# An antibody Fv against a DUF3263 domain-containing protein from Nocardioides

The binder covered a surface of the Nocardioides DUF3263 domain-containing protein formed by helices and an adjoining loop. Arginine and lysine side chains lay there among tryptophan, tyrosine and leucine, offering positive charge and nonpolar surface close together.

Target sequence: MVDLSPRDRELLTVEREWWKYADAKDAAIRERLGLTPETYYRALSEIIDLPGALAHDPLLVKRLRRQRQARQRQRQEGRLGRFGGPTGH

Starting Fv: VH: QVQLQESGPGLVKPSETLSLTCTVSGYSITSLYDGGWIRQPPGKGLEWIGSIDARGNTNYNPSLKTRVTISVDTSKNQFSLKLSSVTAADTAVYYCARLDIGKDMLTGTIIFAIDIWGQGTMVTVSS VL: QSALTQPPSASGSPGQSVTISCTGTSSDVMGSDSVSWYQQHPGKAPKLMIYEASDRNSGVPDRFSGSKSGNTASLTVSGLQAEDEADYYCSSVDSSLHAVFGGGTKLTVL

Predicted starting complex, target first:
Amino acid sequence: MVDLSPRDRELLTVEREWWKYADAKDAAIRERLGLTPETYYRALSEIIDLPGALAHDPLLVKRLRRQRQARQRQRQEGRLGRFGGPTGH
Amino acid sequence: QVQLQESGPGLVKPSETLSLTCTVSGYSITSLYDGGWIRQPPGKGLEWIGSIDARGNTNYNPSLKTRVTISVDTSKNQFSLKLSSVTAADTAVYYCARLDIGKDMLTGTIIFAIDIWGQGTMVTVSS
Amino acid sequence: QSALTQPPSASGSPGQSVTISCTGTSSDVMGSDSVSWYQQHPGKAPKLMIYEASDRNSGVPDRFSGSKSGNTASLTVSGLQAEDEADYYCSSVDSSLHAVFGGGTKLTVL
């Protein structure tokens, strides 16, 4: 099993700390991680599939996986739905 | 290992202020979750008292709000409860806890779970 | 507030299944999937079993399951064992994030 890198843990920590402060989160992403929001959310989407991510913060990771699945179902069901949440397409 | 431990006087006189501290180890109170207080009178159910986030924002049970103050001391990795003007009805086991709670501003999704509990401390209000 | 109603007791024999209900009786308390379930053995702190209505917490056996339909959440314990004898509480929050517990259900394993 591949352990989470220190960087991957740091991304999950930023998500845990800022998930409910969306207005300030982009600044935190840039300041803490040196990433654009787009790059951050792409990385986050890959990280939450890792077994080490689930072990690190199971409540957060299961929540993020559920949100991603719901967005996928909404797109498959036809009409353009609202776009929102951490992955902002 | 994440642990929460309640401390404070086990006996409080009526009309005085009940004061408890929750000491957190295994994670930083500044980063992840809300701190919460829940109580349980002997032989009765659980009652939520309130919560505080790392930034000091509080959310109190409306039935207790006028008597409750919850505060955080990030330098000691602690949060605390003060309950003023106590009566015998405030006799209970008091738990501190870690809460995953909030509303996602973009989606409106509400999150709530109390994932780690302290062992609880009995506080008796007795004349 | 007592916006969540649970039966005061439930029982079953070893190996059977028992379902404990939690029904919202006012406002927006059950408007989301933010329902969680807690197990409490005598003299012990509560333990998170289920969150988000149906997700099991780490270390919780898969014979514990949760579901929600409308204003009613359910906790089902299948394959009952003696150690499942405990008090069970549901909890949720309203749109102002005021948390509330159900009154609790004492589960007896016969």

All structures and outcomes here came from computation, with each design judged by its predicted interface and none by experiment. Binder residues carry H: for the heavy chain or L: for the light chain, and target residues have no prefix. Numbering runs sequentially along each chain and follows no antibody scheme.

In the starting model, H:Asp34 formed a salt bridge with Lys20, and H:Asp100 paired with Arg16 and Arg63. Each round was built on, and compared with, the best design so far, called the baseline.

## Round 1: L:Gly31Phe and L:Asp33Tyr

Combining L:Gly31Phe and L:Asp33Tyr in CDR-L1 reduced predicted binding. Neither original residue had steady contact with the target, and the variant could not be placed reliably, so the contacts left the loss unexplained. The starting design remained the baseline.

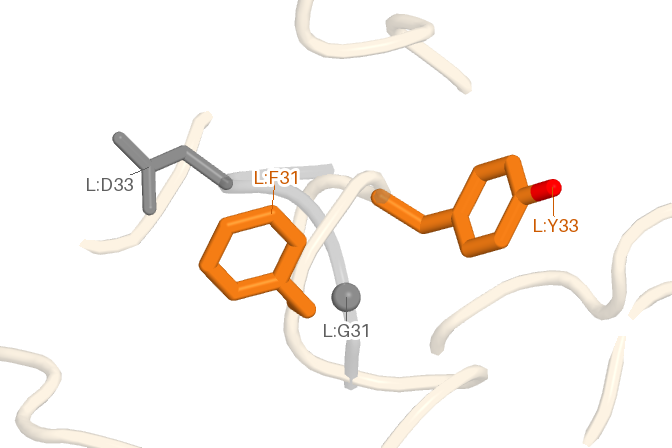
L:Gly31Phe and L:Asp33Tyr are overlaid on the earlier pose, with old side chains gray and new ones orange; target residues, blue in the close-ups, are too distant to appear here. Each close-up shows one of several predicted models, with close polar atoms joined by dashes; some don't hold up in repeat predictions, and the text doesn't count them.

## Round 2: H:Ile101Val and H:Asp104Gln

With H:Ile101Val and H:Asp104Gln in CDR-H3, predicted affinity fell, and the pair was dropped. H:Ile101 had made a backbone hydrogen bond to Lys20, while H:Asp104 had rested against Trp19. No dependable pose emerged, and either replacement could have been responsible.

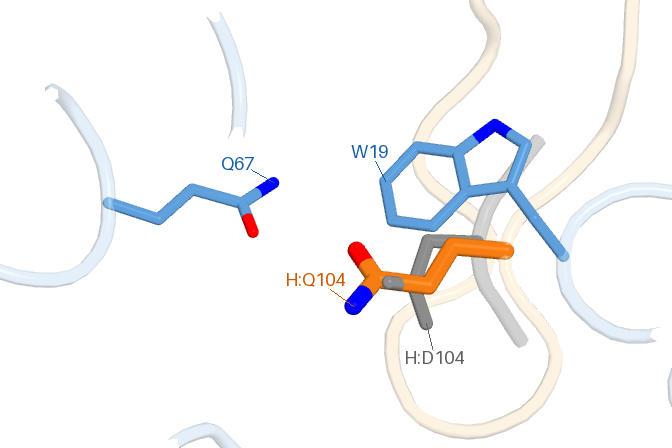
H:Asp104Gln is shown with target Trp19 and Gln67.

## Round 3: H:Lys103Gly

The CDR-H3 replacement H:Lys103Gly ranked worse and was discarded. The lysine had only grazed Trp19 and Lys20. Glycine may have made the loop too flexible, though the variant's placement was too uncertain to show this.

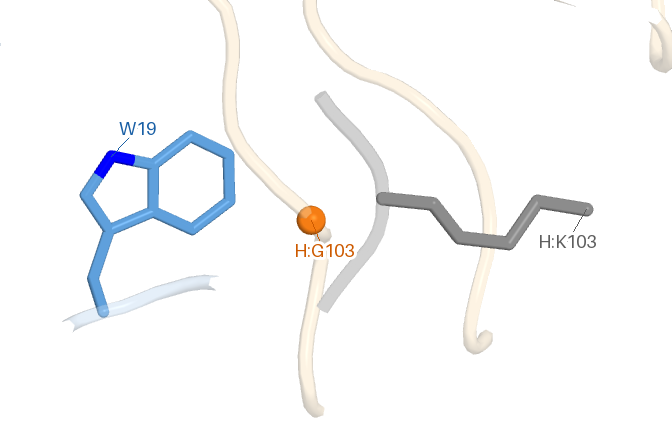
H:Lys103Gly is superimposed on the earlier pose beside target Trp19.

## Round 4: H:Leu106Phe

H:Leu106Phe, also in CDR-H3, was predicted to destabilize the complex. Leucine had lain against Ala22 in the target loop, where a larger, rigid ring may have fitted poorly. The new contacts could not be established, and leucine stayed.

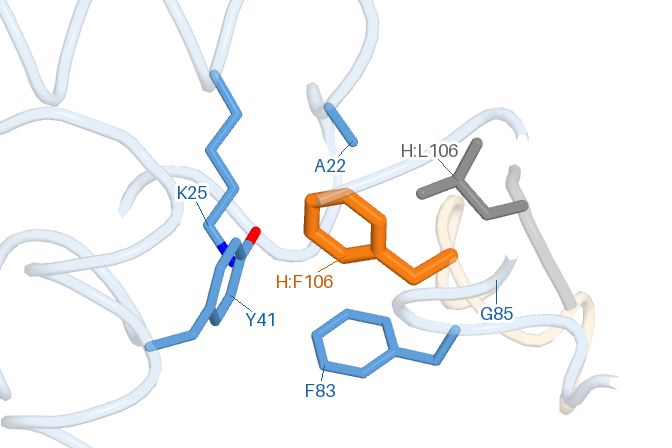
H:Leu106Phe appears among target residues including Ala22, Lys25 and Tyr41.

## Round 5: H:Leu32Val

H:Leu32Val in CDR-H1 left predicted binding essentially unchanged. Leucine had contacted Arg16, and valine also reached Glu17 and Lys20. However, the hydrogen bonds from H:Tyr33 to Asp57 and from H:Asp53 to Tyr21 disappeared, as did the contact of H:Arg55 with Trp18. Gains and losses may have cancelled, and the baseline was retained.

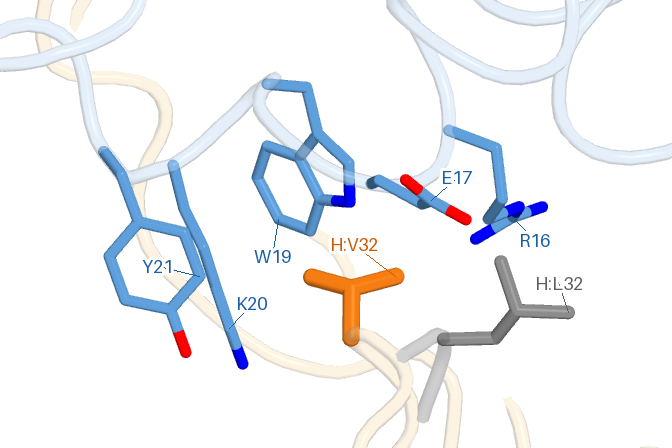
H:Leu32Val is shown with target Arg16, Glu17, Trp19, Lys20 and Tyr21, with the old binder overlaid on the new pose.

## Round 6: H:Leu32Gly and H:Lys103Tyr

Predicted affinity was lower with H:Leu32Gly in CDR-H1 and H:Lys103Tyr in CDR-H3, so the baseline stood. The first removed a side chain that had leaned on Arg16, and the second put a ring where lysine had skimmed Trp19 and Lys20. The resulting pose was unreliable, and their effects could not be separated.

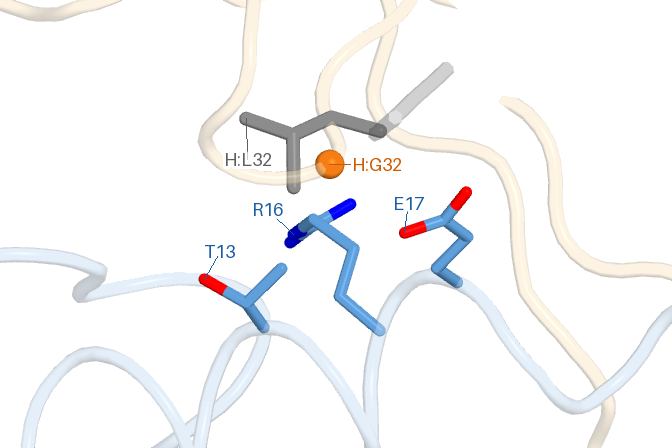
H:Leu32Gly is drawn near target Thr13, Arg16 and Glu17.

## Round 7: H:Tyr33Gln

H:Tyr33Gln in CDR-H1 ranked about level with the baseline and was not adopted. Glutamine preserved the packing against Arg16 but lost tyrosine's hydrogen bonds to Arg16 and Asp57. Elsewhere, H:Leu106 gained contact with Tyr41 and H:Asp100 parted from Leu59. Those hydrogen bonds therefore seemed dispensable, or at least readily compensated.

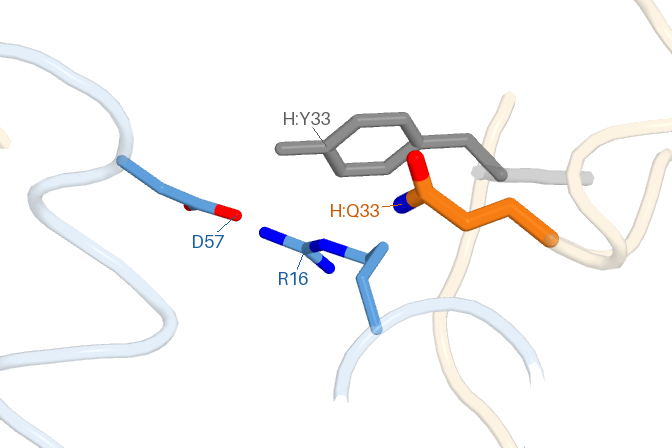
H:Tyr33Gln is shown alongside target Arg16 and Asp57.

## Round 8: H:Leu32Ile

H:Leu32Ile lowered predicted affinity and was set aside. Leucine's contact with Arg16 gave way to no well-defined binding mode. Branching near the backbone could not alone explain this, because valine shares that feature and had been tolerated.

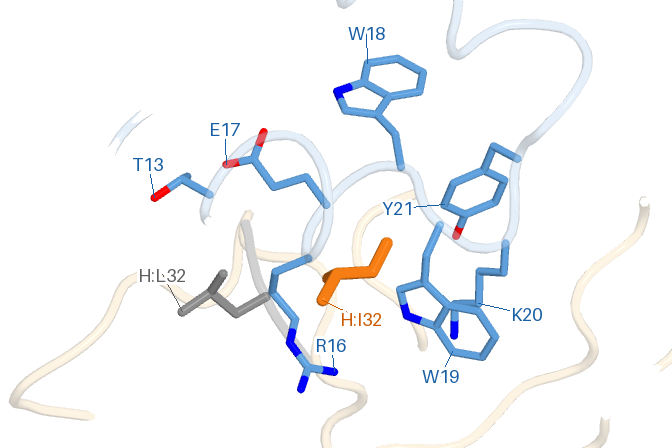
H:Leu32Ile is laid onto the earlier pose, with target Thr13 and Arg16 through Tyr21.

## Round 9: H:Asp100Arg and L:Asn57Pro

Together, H:Asp100Arg in CDR-H3 and L:Asn57Pro in CDR-L2 reduced predicted binding. The aspartate had bridged Arg16 and Arg63 and touched Leu59, which L:Asn57 had only brushed. Placing a positive charge between arginines was a plausible cause, although proline might also have distorted its loop. No trustworthy pose resulted, and neither replacement was kept.

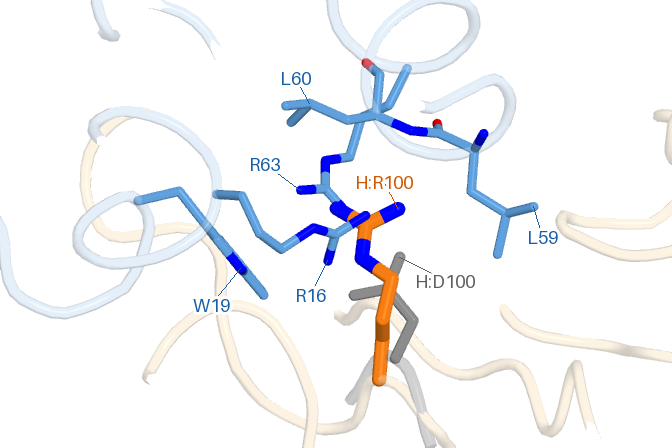
H:Asp100Arg is overlaid on the earlier pose among target Arg16, Trp19, Leu59, Leu60 and Arg63.

## Round 10: H:Asp100Trp and L:Tyr51Asp

The variant carrying H:Asp100Trp and the framework replacement L:Tyr51Asp ranked worse and was dropped. Tryptophan could not reproduce the salt bridges to Arg16 and Arg63, and the light-chain change removed a ring that had lain against Leu59. Either loss could have mattered, and the variant's own contacts remained uncertain.

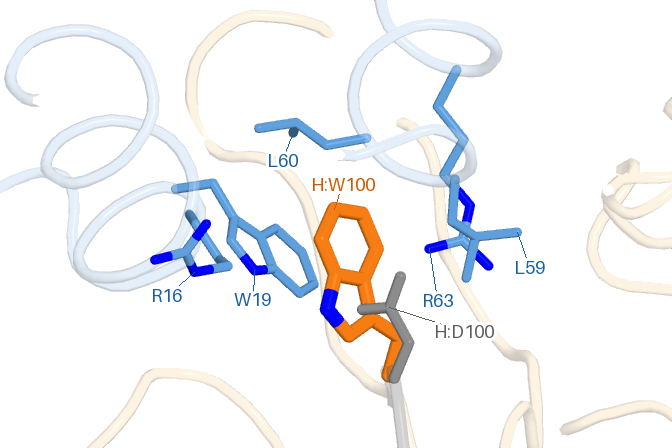
H:Asp100Trp is shown with target Arg16, Trp19, Leu59, Leu60 and Arg63.

## Round 11: H:Ser31Arg and H:Gly102Pro

H:Ser31Arg in CDR-H1 with H:Gly102Pro in CDR-H3 was predicted to destabilize the complex. Serine had made glancing contact with Arg16 and Glu17, and glycine with Trp19 and Lys20. Repulsion from Arg16 or a constrained loop backbone could have been responsible, but there was no reliable pose to consult. The baseline stayed in place.

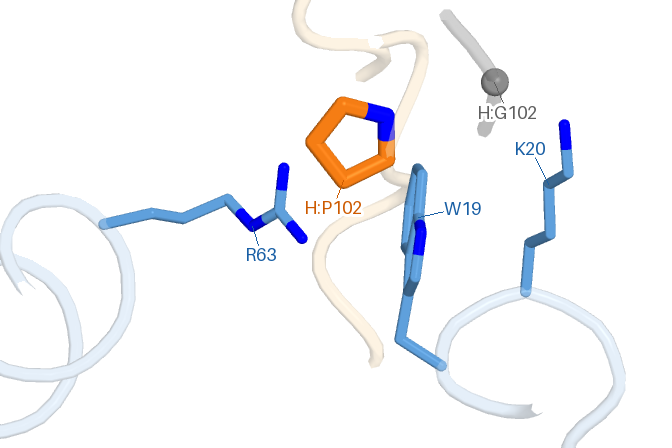
H:Gly102Pro is superimposed on the earlier pose near target Trp19, Lys20 and Arg63.

## Round 12: H:Arg55Leu

Predicted affinity fell with H:Arg55Leu in CDR-H2, and arginine was retained. It had packed against Trp18 and Tyr21. Aromatic rings often favor arginine's flat, charged end group, which the shorter leucine lacks, although this explanation remained tentative without a settled pose.

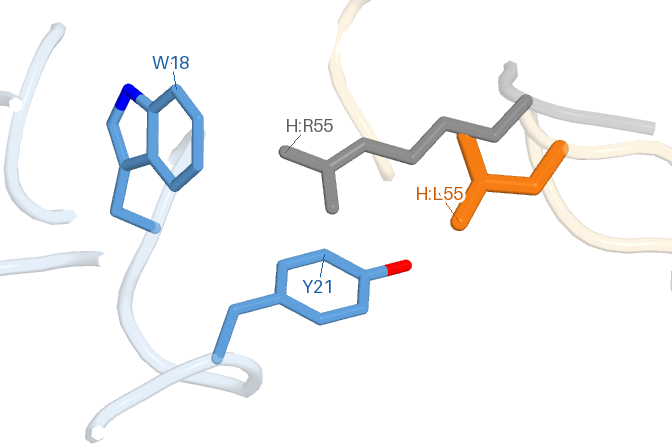
H:Arg55Leu appears beside target Trp18 and Tyr21.

## Round 13: H:Ser31Gly and H:Met105Ser

H:Ser31Gly in CDR-H1 and H:Met105Ser in CDR-H3 improved predicted binding and became the new baseline. H:Gly31, like the serine before it, only skimmed Arg16 and Glu17. Methionine had scarcely met Lys20, Ala22 and Asp23, whereas H:Ser105 hydrogen-bonded to the backbone of Trp19 and Ala22 and nestled against Lys20 and Ala22.

Elsewhere, H:Leu106 gained contact with Tyr41 and L:Asp55 with Lys62, while H:Tyr33 lost its bond to Asp57 and H:Arg55 left Trp18. A small hydroxyl side chain suits exposed loop backbone, making H:Ser105 a plausible contributor, but neither replacement was tested alone.

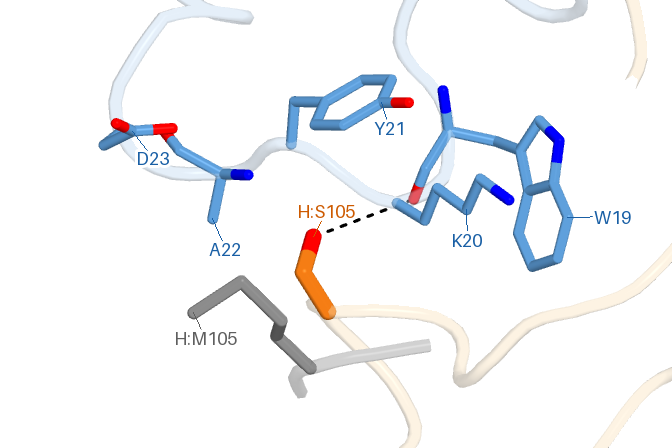
H:Met105Ser is shown along target residues Trp19 through Asp23.

## Round 14: L:Asp55Glu

With L:Asp55Glu in CDR-L2, predicted affinity rose, and the replacement was carried forward. Aspartate had touched Lys62 and formed a salt bridge with Arg66. Glutamate kept that bridge and packed against Arg66 in place of Lys62. Its extra methylene probably allowed a better fit with the same charge.

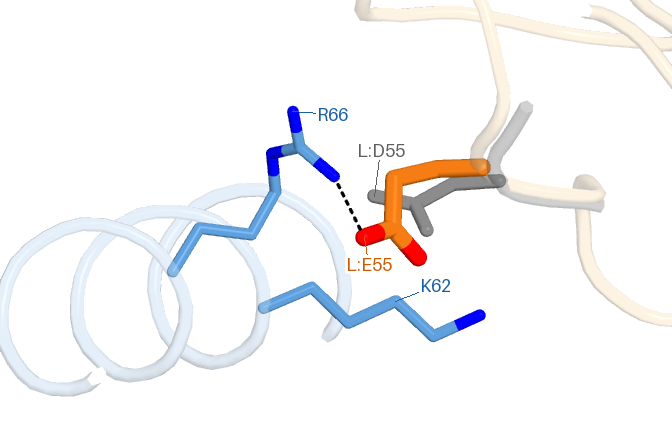
L:Asp55Glu is drawn with target Lys62 and Arg66.

## Round 15: H:Ile101Leu

H:Ile101Leu in CDR-H3 ranked better and joined the baseline. The backbone hydrogen bond to Lys20 persisted, while neighboring H:Asp100 exchanged its contact with Leu59 for one with Trp19. Moving the side-chain branch may have adjusted the loop, but the contacts gave no clear explanation.

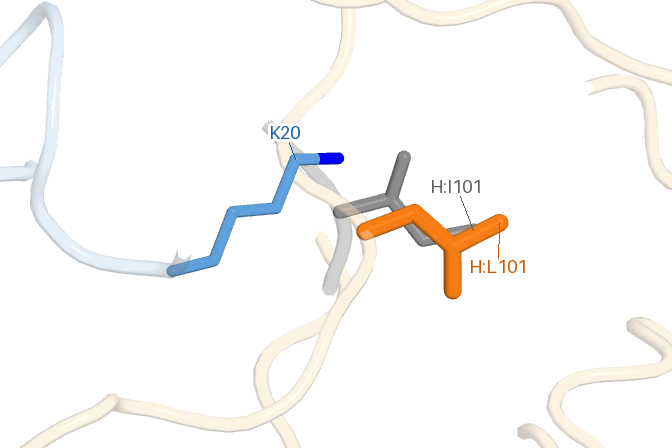
H:Ile101Leu appears next to target Lys20.

## Round 16: H:Leu32Gly and H:Ile111Val

H:Leu32Gly in CDR-H1 with H:Ile111Val in CDR-H3 was predicted to stabilize the complex, and both were kept. Leucine had by now rested on Arg16 and Glu17, whereas glycine merely grazed these and Trp19. Valine preserved isoleucine's packing against Trp19 and Arg63, and H:Asp100 shifted from Trp19 back to Leu59.

Less bulk may have eased the fit, though neither replacement could be credited alone. H:Leu32Gly had also been part of the lower-ranked pair in round 6, with a different partner and baseline, so that result had not ruled glycine out.

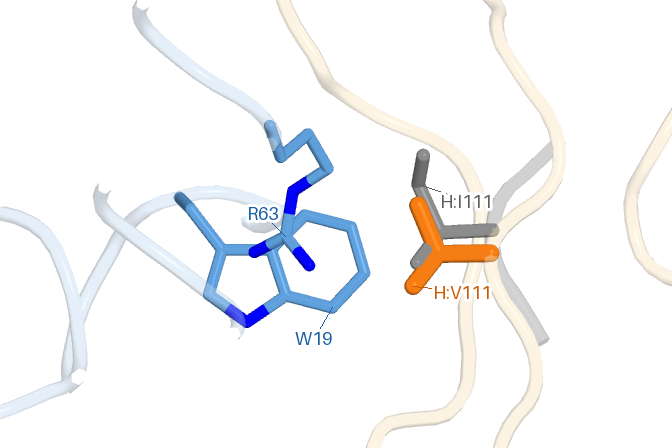
H:Ile111Val is shown with target Trp19 and Arg63.

## The final design

The design from round 16 was the best overall and ranked far better than the start. It carried H:Ser31Gly, H:Leu32Gly, H:Ile101Leu, H:Met105Ser, H:Ile111Val and L:Asp55Glu, and its interface was predicted with confidence.

Final Fv: VH: QVQLQESGPGLVKPSETLSLTCTVSGYSITGGYDGGWIRQPPGKGLEWIGSIDARGNTNYNPSLKTRVTISVDTSKNQFSLKLSSVTAADTAVYYCARLDLGKDSLTGTIVFAIDIWGQGTMVTVSS VL: QSALTQPPSASGSPGQSVTISCTGTSSDVMGSDSVSWYQQHPGKAPKLMIYEASERNSGVPDRFSGSKSGNTASLTVSGLQAEDEADYYCSSVDSSLHAVFGGGTKLTVL

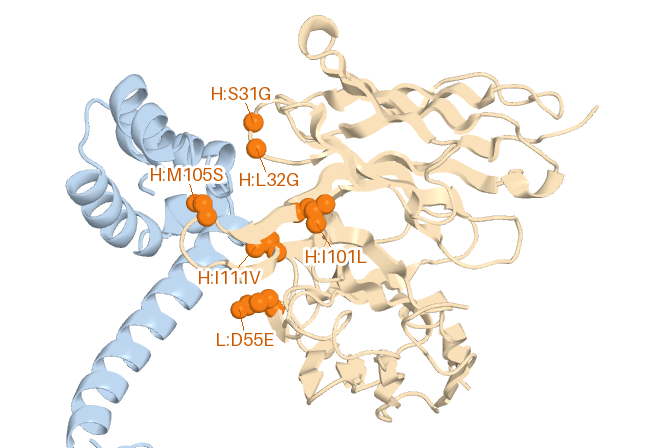
The whole final complex is shown with the target pale blue, the binder pale orange and the side chains that differ from the start as orange spheres.

## What this target wants from a binder

The predictions favored acidic side chains facing the target's basic ones. In the final model, H:Asp100 paired with Arg16 and Arg63, H:Asp34 with Lys20, and L:Glu52 and L:Glu55 with Arg66. At L:55, the longer acid was preferred.

Along the target loop, they favored close polar contact. The small H:Ser105 bonded to the Trp19 backbone, H:Leu101 made a backbone bond to Lys20, and H:Asp53 bonded to Tyr21, while H:Arg55 lay against Tyr21 and paired with Asp23. Packing came from an aliphatic H:Val111 on Trp19 and Arg63 and an aromatic L:Tyr51 on Leu59. H:Asp104 touched Trp19 and bonded to Gln67. Glycines at H:31 and H:32 were accommodated within favorable pairs, and H:33 tolerated glutamine.

The single replacements to avoid, by these predictions, were isoleucine at H:32, leucine at H:55, glycine at H:103 and phenylalanine at H:106. Paired replacements gave less certain warnings against removing the acid at H:100, introducing proline into the contacting loops, and adding arginine near Arg16.